The target is an Asl1-like glycosyl hydrolase catalytic domain-containing protein.

Target sequence: MVSFKSLLTATTLATAVLAIPHGGHGHGSHKHRSTHVASKRSSSSKRGAAYTTASNVHTLSSGASGNGTVSWAYDWNMYADGSLPSNVEYVPMLWGSKMFGGWLTAIETALNSGSNYIMGFNEPDASSQASMTASEAASSYKKYITPYSGKAKLVTPAVTSSTTEGEGLSWMKSFLSECSECDMSVLAVHWYGTSADEFKSFVQEAMQVAEDNGLDETWVTEFALTSAESGSGDQSSAADFLDEVLPWLDSQSGVGRYAYYMCADGYLLSGEELSSSGKVYVA

Starting minibinder: MTREEIRKEFKIIEEFYKNVKEIMEQFMEYEEKIFKMFVKMLKGTDDPEEKKELIELYEIDMEELFEEFEKKLRKALKAFIKELEE

Computed backbone of the complex, before any changes:
């Protein structure tokens, strides 16, 4: 307990010493935390950017109009890395157990910057990703995310589209049964596959799971054809896929948001310009 | 030193104090929000091991918050010194 009391004492003492009369102007300068201008969501656009480089979101968003307006973005992180366009809401994620340190500071920063949602763990149903049992994920979710209920809307961990028992929506159902007190509003899924029909069928199943468990909406936070997943896929096939599924996603009242995998070169971008699939995505 | 130069110096000093005050006010706001959330998390468990984990989390977050605001103060000081030397 010494370190806790020492921190409170040092904070109080530092404030007293630095409370010399005359105001100072502080400019936020820390490089790991971007100063993101808060934006109020008034747009009905569901379309988001899954990114790792903020300048790519500017490129994508600058080409967007109408239903193609990019309204939100996430980077698999709890901090926005770089500044986003002013009309794009950043959504923080608690990716997995490796991110627990620093979580409190990161999330207060995101909320103060205008984030309205908190995303849960990334593919805890996959051994190569966050890798948690449904019980472990429910326990950690209740501990680290649920306390923010009322300050943000809470998104489930995002699961894969695996049909293997104990993965994908099978894992999600077990998680939801153990997290009834977790105050979640949004069910999140990922999809990679070979056809628009498979995609629509999976998203309909995810929406049914959300409805059966009293969640308000479903987000599809990663999706692409498997041929496009590595960033060297056929742009013509990716564009055709998006031409078919985007109007459908927009028409689904149970789908709140979605983000194609991903907002980067080799995917929605070609260098510093929109790729063929990017042009379809923001049209 | 001219009267105009003296006025410029007083303005530079006043802006520095304003900057420091704003930095400290932001620190206090973040510290209060983080502490309240930490207490809420502690109240959400009776397990002694979970309490230890939450205390370690809080200590890490407070150290990061202090380091972040120390850097802001240092940057404000450097800018102030640079303006005085011009």
């Amino acid at each position: 307990m010494v370190s806790f009391k020492s921190l409170l004492t040092a904070t109080t003492l530092a404030t007293a010493v630095l409370a010399i009369p005359h105001g100072g102007h502080g400019h936020g300068s820390h490089k790991h935390r971007s100063t993101h201008v808060a934006s109020k969501r008034s747009s009905s656009s569901k379309r988001g950017a899954a990114y790792t480089t903020a300048s790519n979101v500017h490129t994508l968003s600058s080409g967007a109009s109408g239903n193609g307006t990019v309204s939100w973005a996430y980077d698999w992180n709890m901090y926005a890395d770089g500044s986003l366009p002013s009309n794009v809401e950043y959504v923080p994620m608690l990716w997995g157990s490796k991110m627990f340190g620093g979580w409190l500071t990161a999330i207060e920063t995101a909320l103060n910057s205008g984030s309205n949602y908190i995303m849960g763990f990334n593919e805890p149903d996959a051994s190569s990703q966050a890798s948690m049992t449904a019980s472990e994920a429910a326990s950690s979710y209740k501990k680290y995310i649920t306390p923010y209920s009322g300050k943000a809307k809470l998104v489930t961990p995002a699961v894969t589209s695996s049909t293997t028992e104990g993965e994908g929506l099978s894992w999600m159902k077990s998680f939801l049964s153990e997290c009834s007190e977790c105050d979640m509003s949004v069910l999140a899924v990922h999809w990679y596959g070979t056809s628009a029909d498979e995609f629509k069928s999976f998203v309909q199943e995810a929406m049914q799971v959300a409805e059966d468990n009293g969640l308000d909406e479903t987000w599809v936070t990663e999706f692409a054809l498997t041929s496009a997943e590595s960033g060297s896929g056929d742009q013509s096939s990716a564009a055709d896929f998006l031409d078919e599924v985007l109007p459908w996603l927009d028409s689904q009242s149970g789908v709140g948001r979605y983000a194609y995998y991903m907002c980067a070169d080799g995917y929605l971008l070609s260098g510093e310009e929109l790729s063929s699939s990017g042009k379809v995505y923001v049209a | 030193m001219t009267r105009e130069e003296i006025r410029k110096e007083f303005k530079i000093i006043e802006e520095f104090y304003k900057n420091v005050k704003e930095i400290m006010e932001q620190f206090m706001e973040y510290e209060e929000k983080i502490f309240k959330m930490f207490v809420k998390m502690l109240k959400g468990t009776d397990d002694p091991e979970e309490k230890k984990e939450l205390i370690e989390l809080y200590e890490i977050d407070m150290e990061e918050l202090f380091e972040e605001f120390e850097k802001k103060l240092r940057k404000a000081l450097k800018a102030f010194i640079k303006e005085l030397e011009e």

All structures here are computed rather than measured, so read every effect on binding as a prediction.

## Variant 1

What happens when the starting binder takes V20Q, K40Y, L54A and K71R?

Predicted affinity is far lower, and the binder cannot be placed reliably. Originally, binder K40 hydrogen-bonds to the backbone of target P147 and binder L54 rests against target K143. Disturbing these contacts may matter, but no substitution can be singled out.

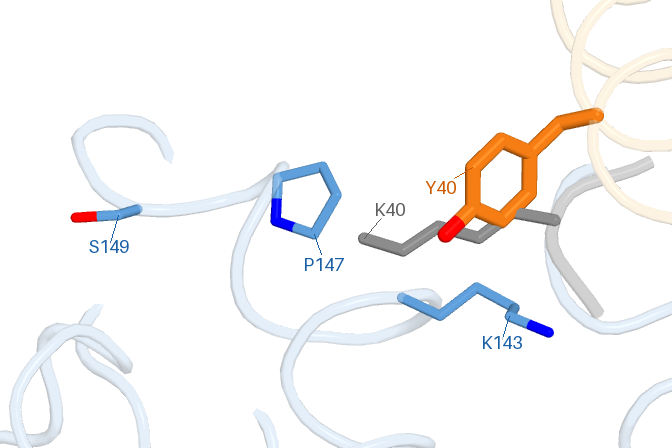
K40Y near target K143, P147 and S149, with the old side chain gray, the new one orange and target residues blue. These views use one predicted model apiece and draw its polar contacts as dashes; the text goes by what most predictions agree on, which may be fewer bonds.

## Variant 2

Does K72R change the starting design's prospects?

It ranks about the same and is not kept. Neither lysine nor arginine holds a contact here. The pose shifts, bringing binder M41 against target M99, for example, while binder E53 loses its salt bridge to target K143.

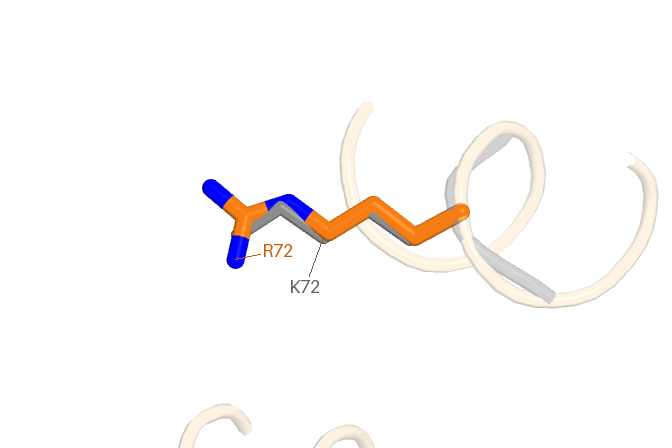
K72R, with the old binder overlaid on the new pose and no target residue close enough to draw.

## Variant 3

How do E22D, M28Q, E53Q and E64Y fare together?

They come out level with the start in the prediction and are dropped. Binder Y64 packs against target G102 and T105, but binder Q53 gives up the salt bridge to target K143. Gain and loss may cancel.

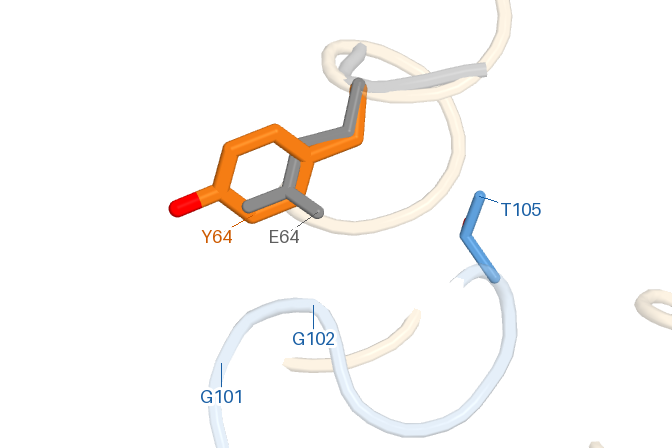
E64Y beside target G101, G102 and T105, with the old binder overlaid on the new pose.

## Variant 4

What does Y17K do?

Predicted affinity hardly moves, so the start remains the best design so far. Like the tyrosine, the lysine lies against target H22. It adds packing and a hydrogen bond to the backbone of target I20, without evident benefit.

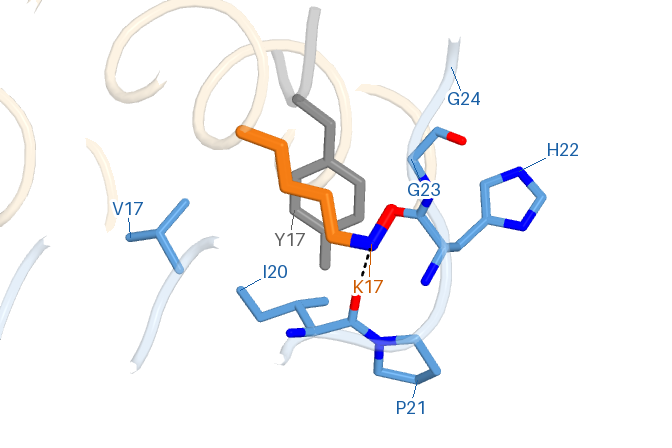
Y17K near target V17, I20, P21 and H22.

## Variant 5

Where do F16L, F27R, D61N and M62D leave the binder?

It ranks far worse than the start, with no dependable pose. In the starting design, binder D61 hydrogen-bonds to the backbone of target G102, L104 and T105, and binder M62 meets target L7. Neutralizing the aspartate or putting a charge beside that leucine could each hurt, but this variant cannot separate the causes.

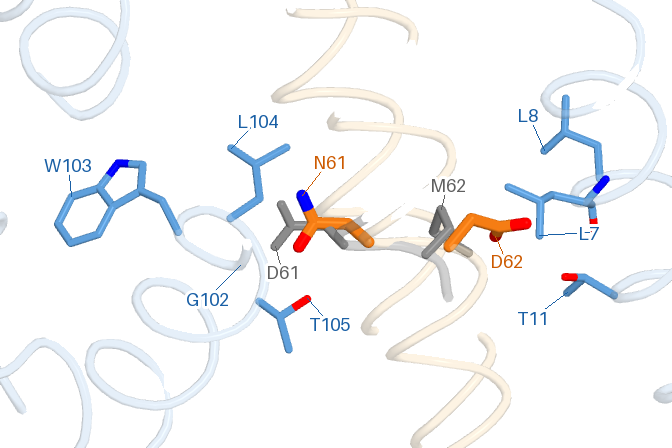
D61N and M62D, overlaid on the earlier pose, near target L7 and G102 through T105.

## Variant 6

Does the charge reversal E59K matter?

The ranking is essentially unchanged, and the starting design stays. Neither side chain steadily engages the target, which probably explains the tolerance.

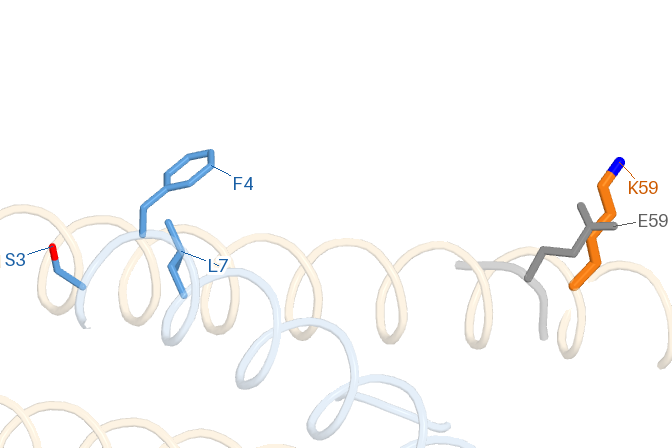
E59K near target S3, F4 and L7.

## Variant 7

What is the effect of E68M?

This substitution is expected to enhance affinity and is carried forward. The glutamate has no lasting contact, whereas methionine grazes target T105 and T109. In the shifted pose, binder L57 meets target F100, and binder E64 and L65 settle against target T105. A nonpolar side chain may let the binder's second helix sit more snugly against the threonines.

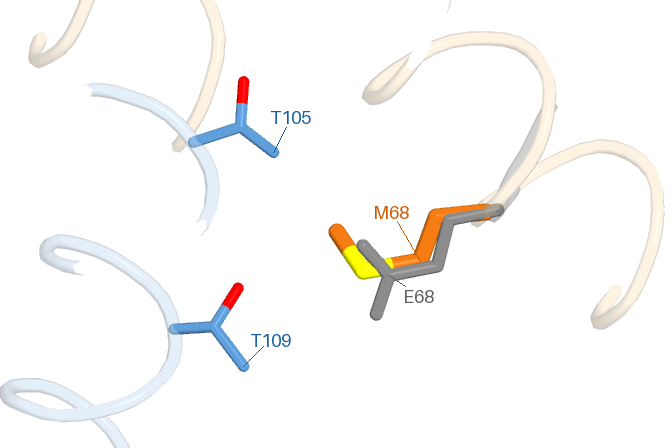
E68M beside target T105 and T109, with the old binder overlaid on the new pose.

## Variant 8

With M68 in place, how does D61N alone compare?

It comes out far behind in the prediction, so D61 stays. The contacts alone do not explain this: asparagine still hydrogen-bonds to the backbone of target W103, L104 and T105, and trades a bond to target G102 for one to G101. These residues lie around the start of a target helix, where exposed backbone NH groups favor a negative charge. Losing that charge is the likely cost.

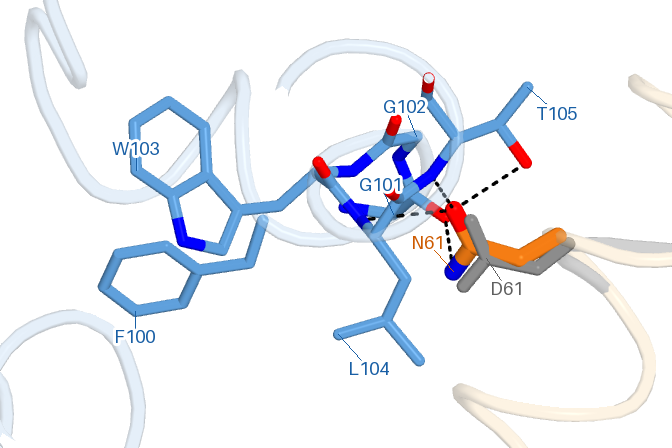
D61N against target F100 through T105.

## Variant 9

And what about D61T?

Predicted affinity is far lower than for the E68M design, and no reliable pose emerges. Threonine is neutral and branches close to the backbone, so it probably lacks both the charge and the reach that aspartate offers the target helix.

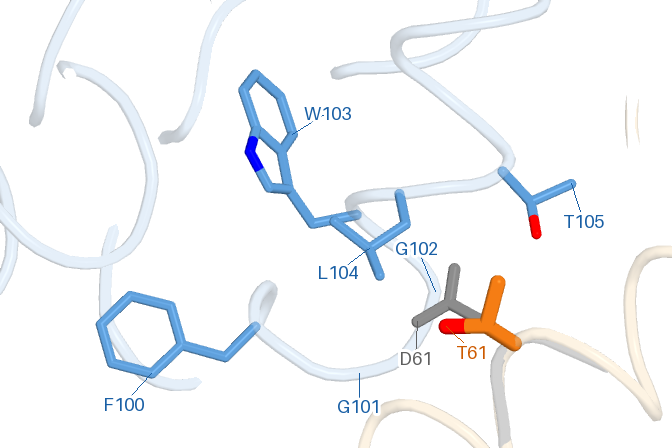
D61T, overlaid on the earlier pose, beside target F100 through T105.

## Variant 10

What does K72R do alongside M68?

It again makes little difference to the ranking and is left out. Position 72 remains free of steady contacts, while binder E64 exchanges packing against target T105 for a hydrogen bond to target Y79.

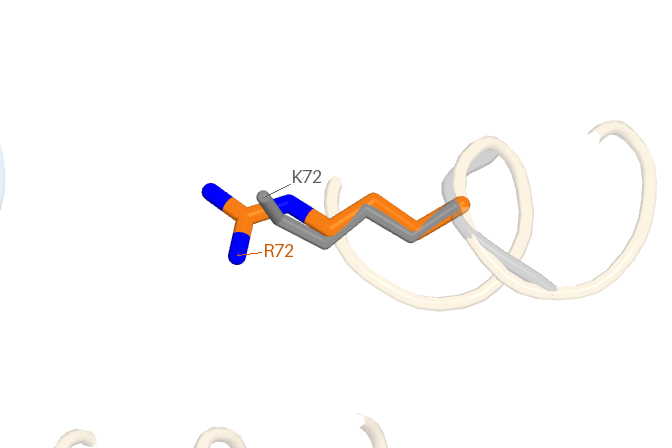
K72R, with the old binder superimposed on the new pose and no target residue within drawing range.

## Variant 11

How does the binder respond to L57I, D61E, E64K and E67I?

The set is expected to reduce affinity sharply relative to the E68M design, and its placement is uncertain. All the replaced residues have target partners: L57 has F100 and Y144, D61 the helix start, E64 has T105, and E67 a salt bridge with K5. Glutamate at 61 keeps the charge but may be too long, though the other substitutions could equally be responsible.

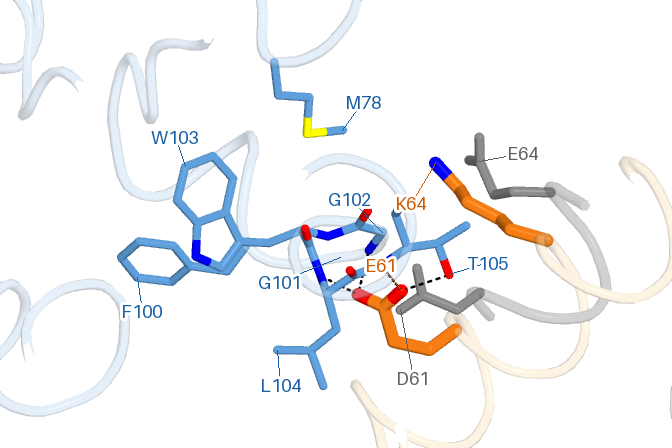
D61E and E64K near target M78 and F100 through T105.

## Variant 12

What comes of F35Y, K36S, L57E and F66G?

The variant comes out ahead in the prediction and becomes the best design so far, with all four retained. Binder E57 preserves the leucine's packing against target F100 and Y144, reaches target G101 and hydrogen-bonds to Y144. Glutamate may suit this spot because its carbon stem can lie against aromatic rings while its tip accepts a hydrogen bond.

Binder S36 loses the contact with target H22, and binder positions 35 and 66 make little or no contact. L57E is thus a plausible contributor, but it is not tested alone.

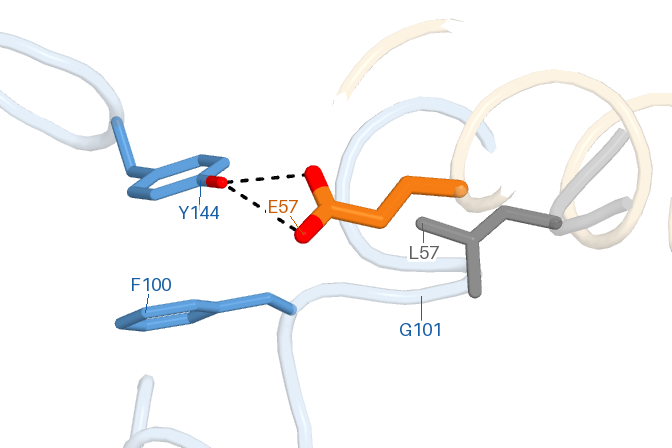
L57E among target F100, G101 and Y144.

## Variant 13

What if that design takes M28F, E29D, E50L and E57R?

It ranks far worse, lacks a trustworthy pose and is discarded. E50L removes a salt bridge to target K143, and E57R puts a long, positive side chain where glutamate bonds to target Y144. Either could contribute, though their effects cannot be untangled from the rest.

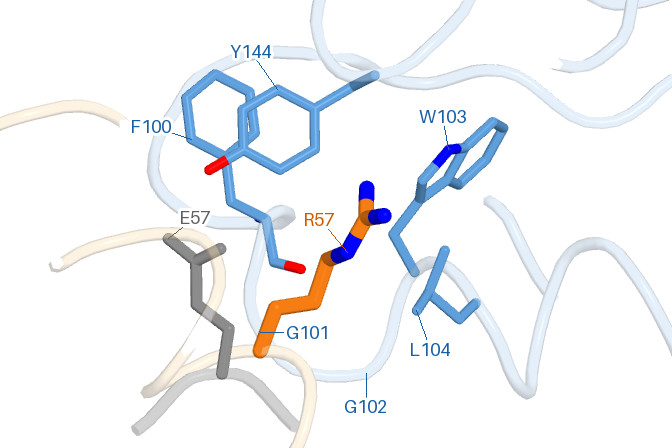
E57R, overlaid on the earlier pose, near target F100, G101, L104 and Y144.

## Variant 14

Does E15Q make a difference?

Predicted affinity is about the same, so variant 12 remains the best design so far. Neither glutamate nor glutamine keeps in contact with the target, suggesting that this charge matters little.

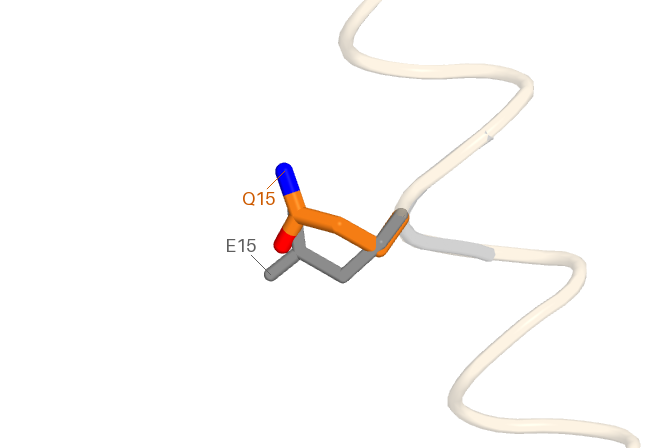
E15Q, with the old binder overlaid on the new pose and no target residue near enough to show.

## Variant 15

How does F69L fare?

Predicted affinity is higher, and the substitution is kept. The phenylalanine has no steady partner, but leucine nestles against target A10. As the pose adjusts, binder F16, M24 and E63 gain contacts with target V17, A14 and S3, respectively. The smaller side chain may help the target's N-terminal helix fit against both binder helices.

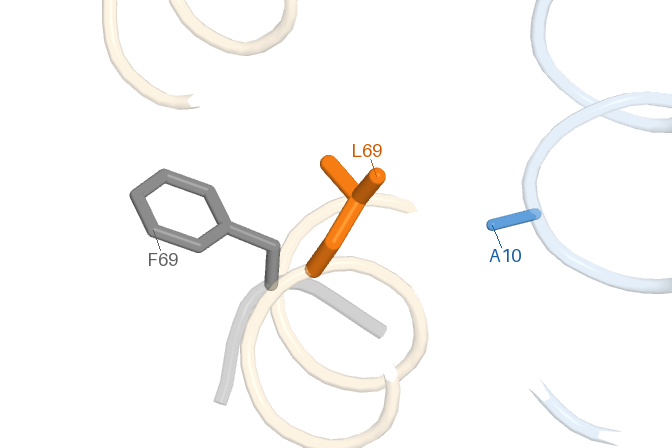
F69L beside target A10, with the old binder overlaid on the new pose.

## The resulting design

Variant 15 is the best overall and ranks far better than the start, with a confidently predicted interface. It carries F35Y, K36S, L57E, F66G, E68M and F69L.

Final sequence: MTREEIRKEFKIIEEFYKNVKEIMEQFMEYEEKIYSMFVKMLKGTDDPEEKKELIEEYEIDMEELGEMLEKKLRKALKAFIKELEE

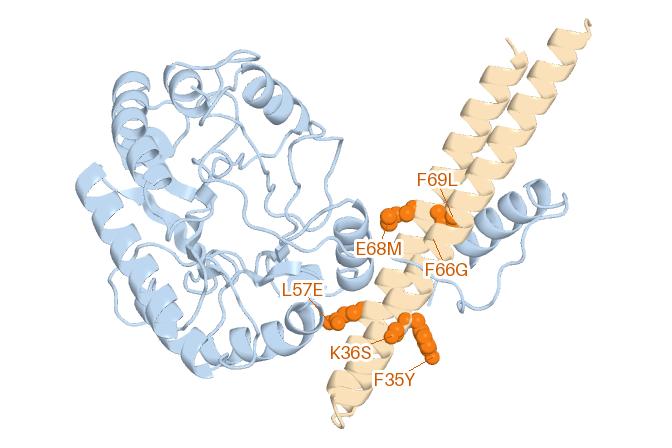
The whole final complex, with the target pale blue, the binder pale orange and side chains that differ from the start as orange spheres.

## What does this target want from a binder?

Most clearly, the predictions favor aspartate at binder position 61, short and negatively charged, facing the backbone around target L104 and T105. They also favor methionine at binder 68, beside target T109, and leucine at binder 69, against target A10. Glutamates at binder 57 and 50 appear to suit target Y144 and K143, respectively, though that evidence comes from combined substitutions.

Nonpolar and aromatic side chains carry much of the remaining modelled interface. Binder I34, M37 and M41 gather around target L104, binder Y30 lies against target E108, T109 and N112, and binder F16, Y17, V20, M24 and L73 line the target's N-terminal helix. Of these, only Y17 is tested alone, and it tolerates lysine.

The predictions argue against asparagine or threonine at binder 61, and for caution with combinations that remove the charges at 50 and 57. The substitutions tried at binder 15, 59 and 72 offer no predicted gain.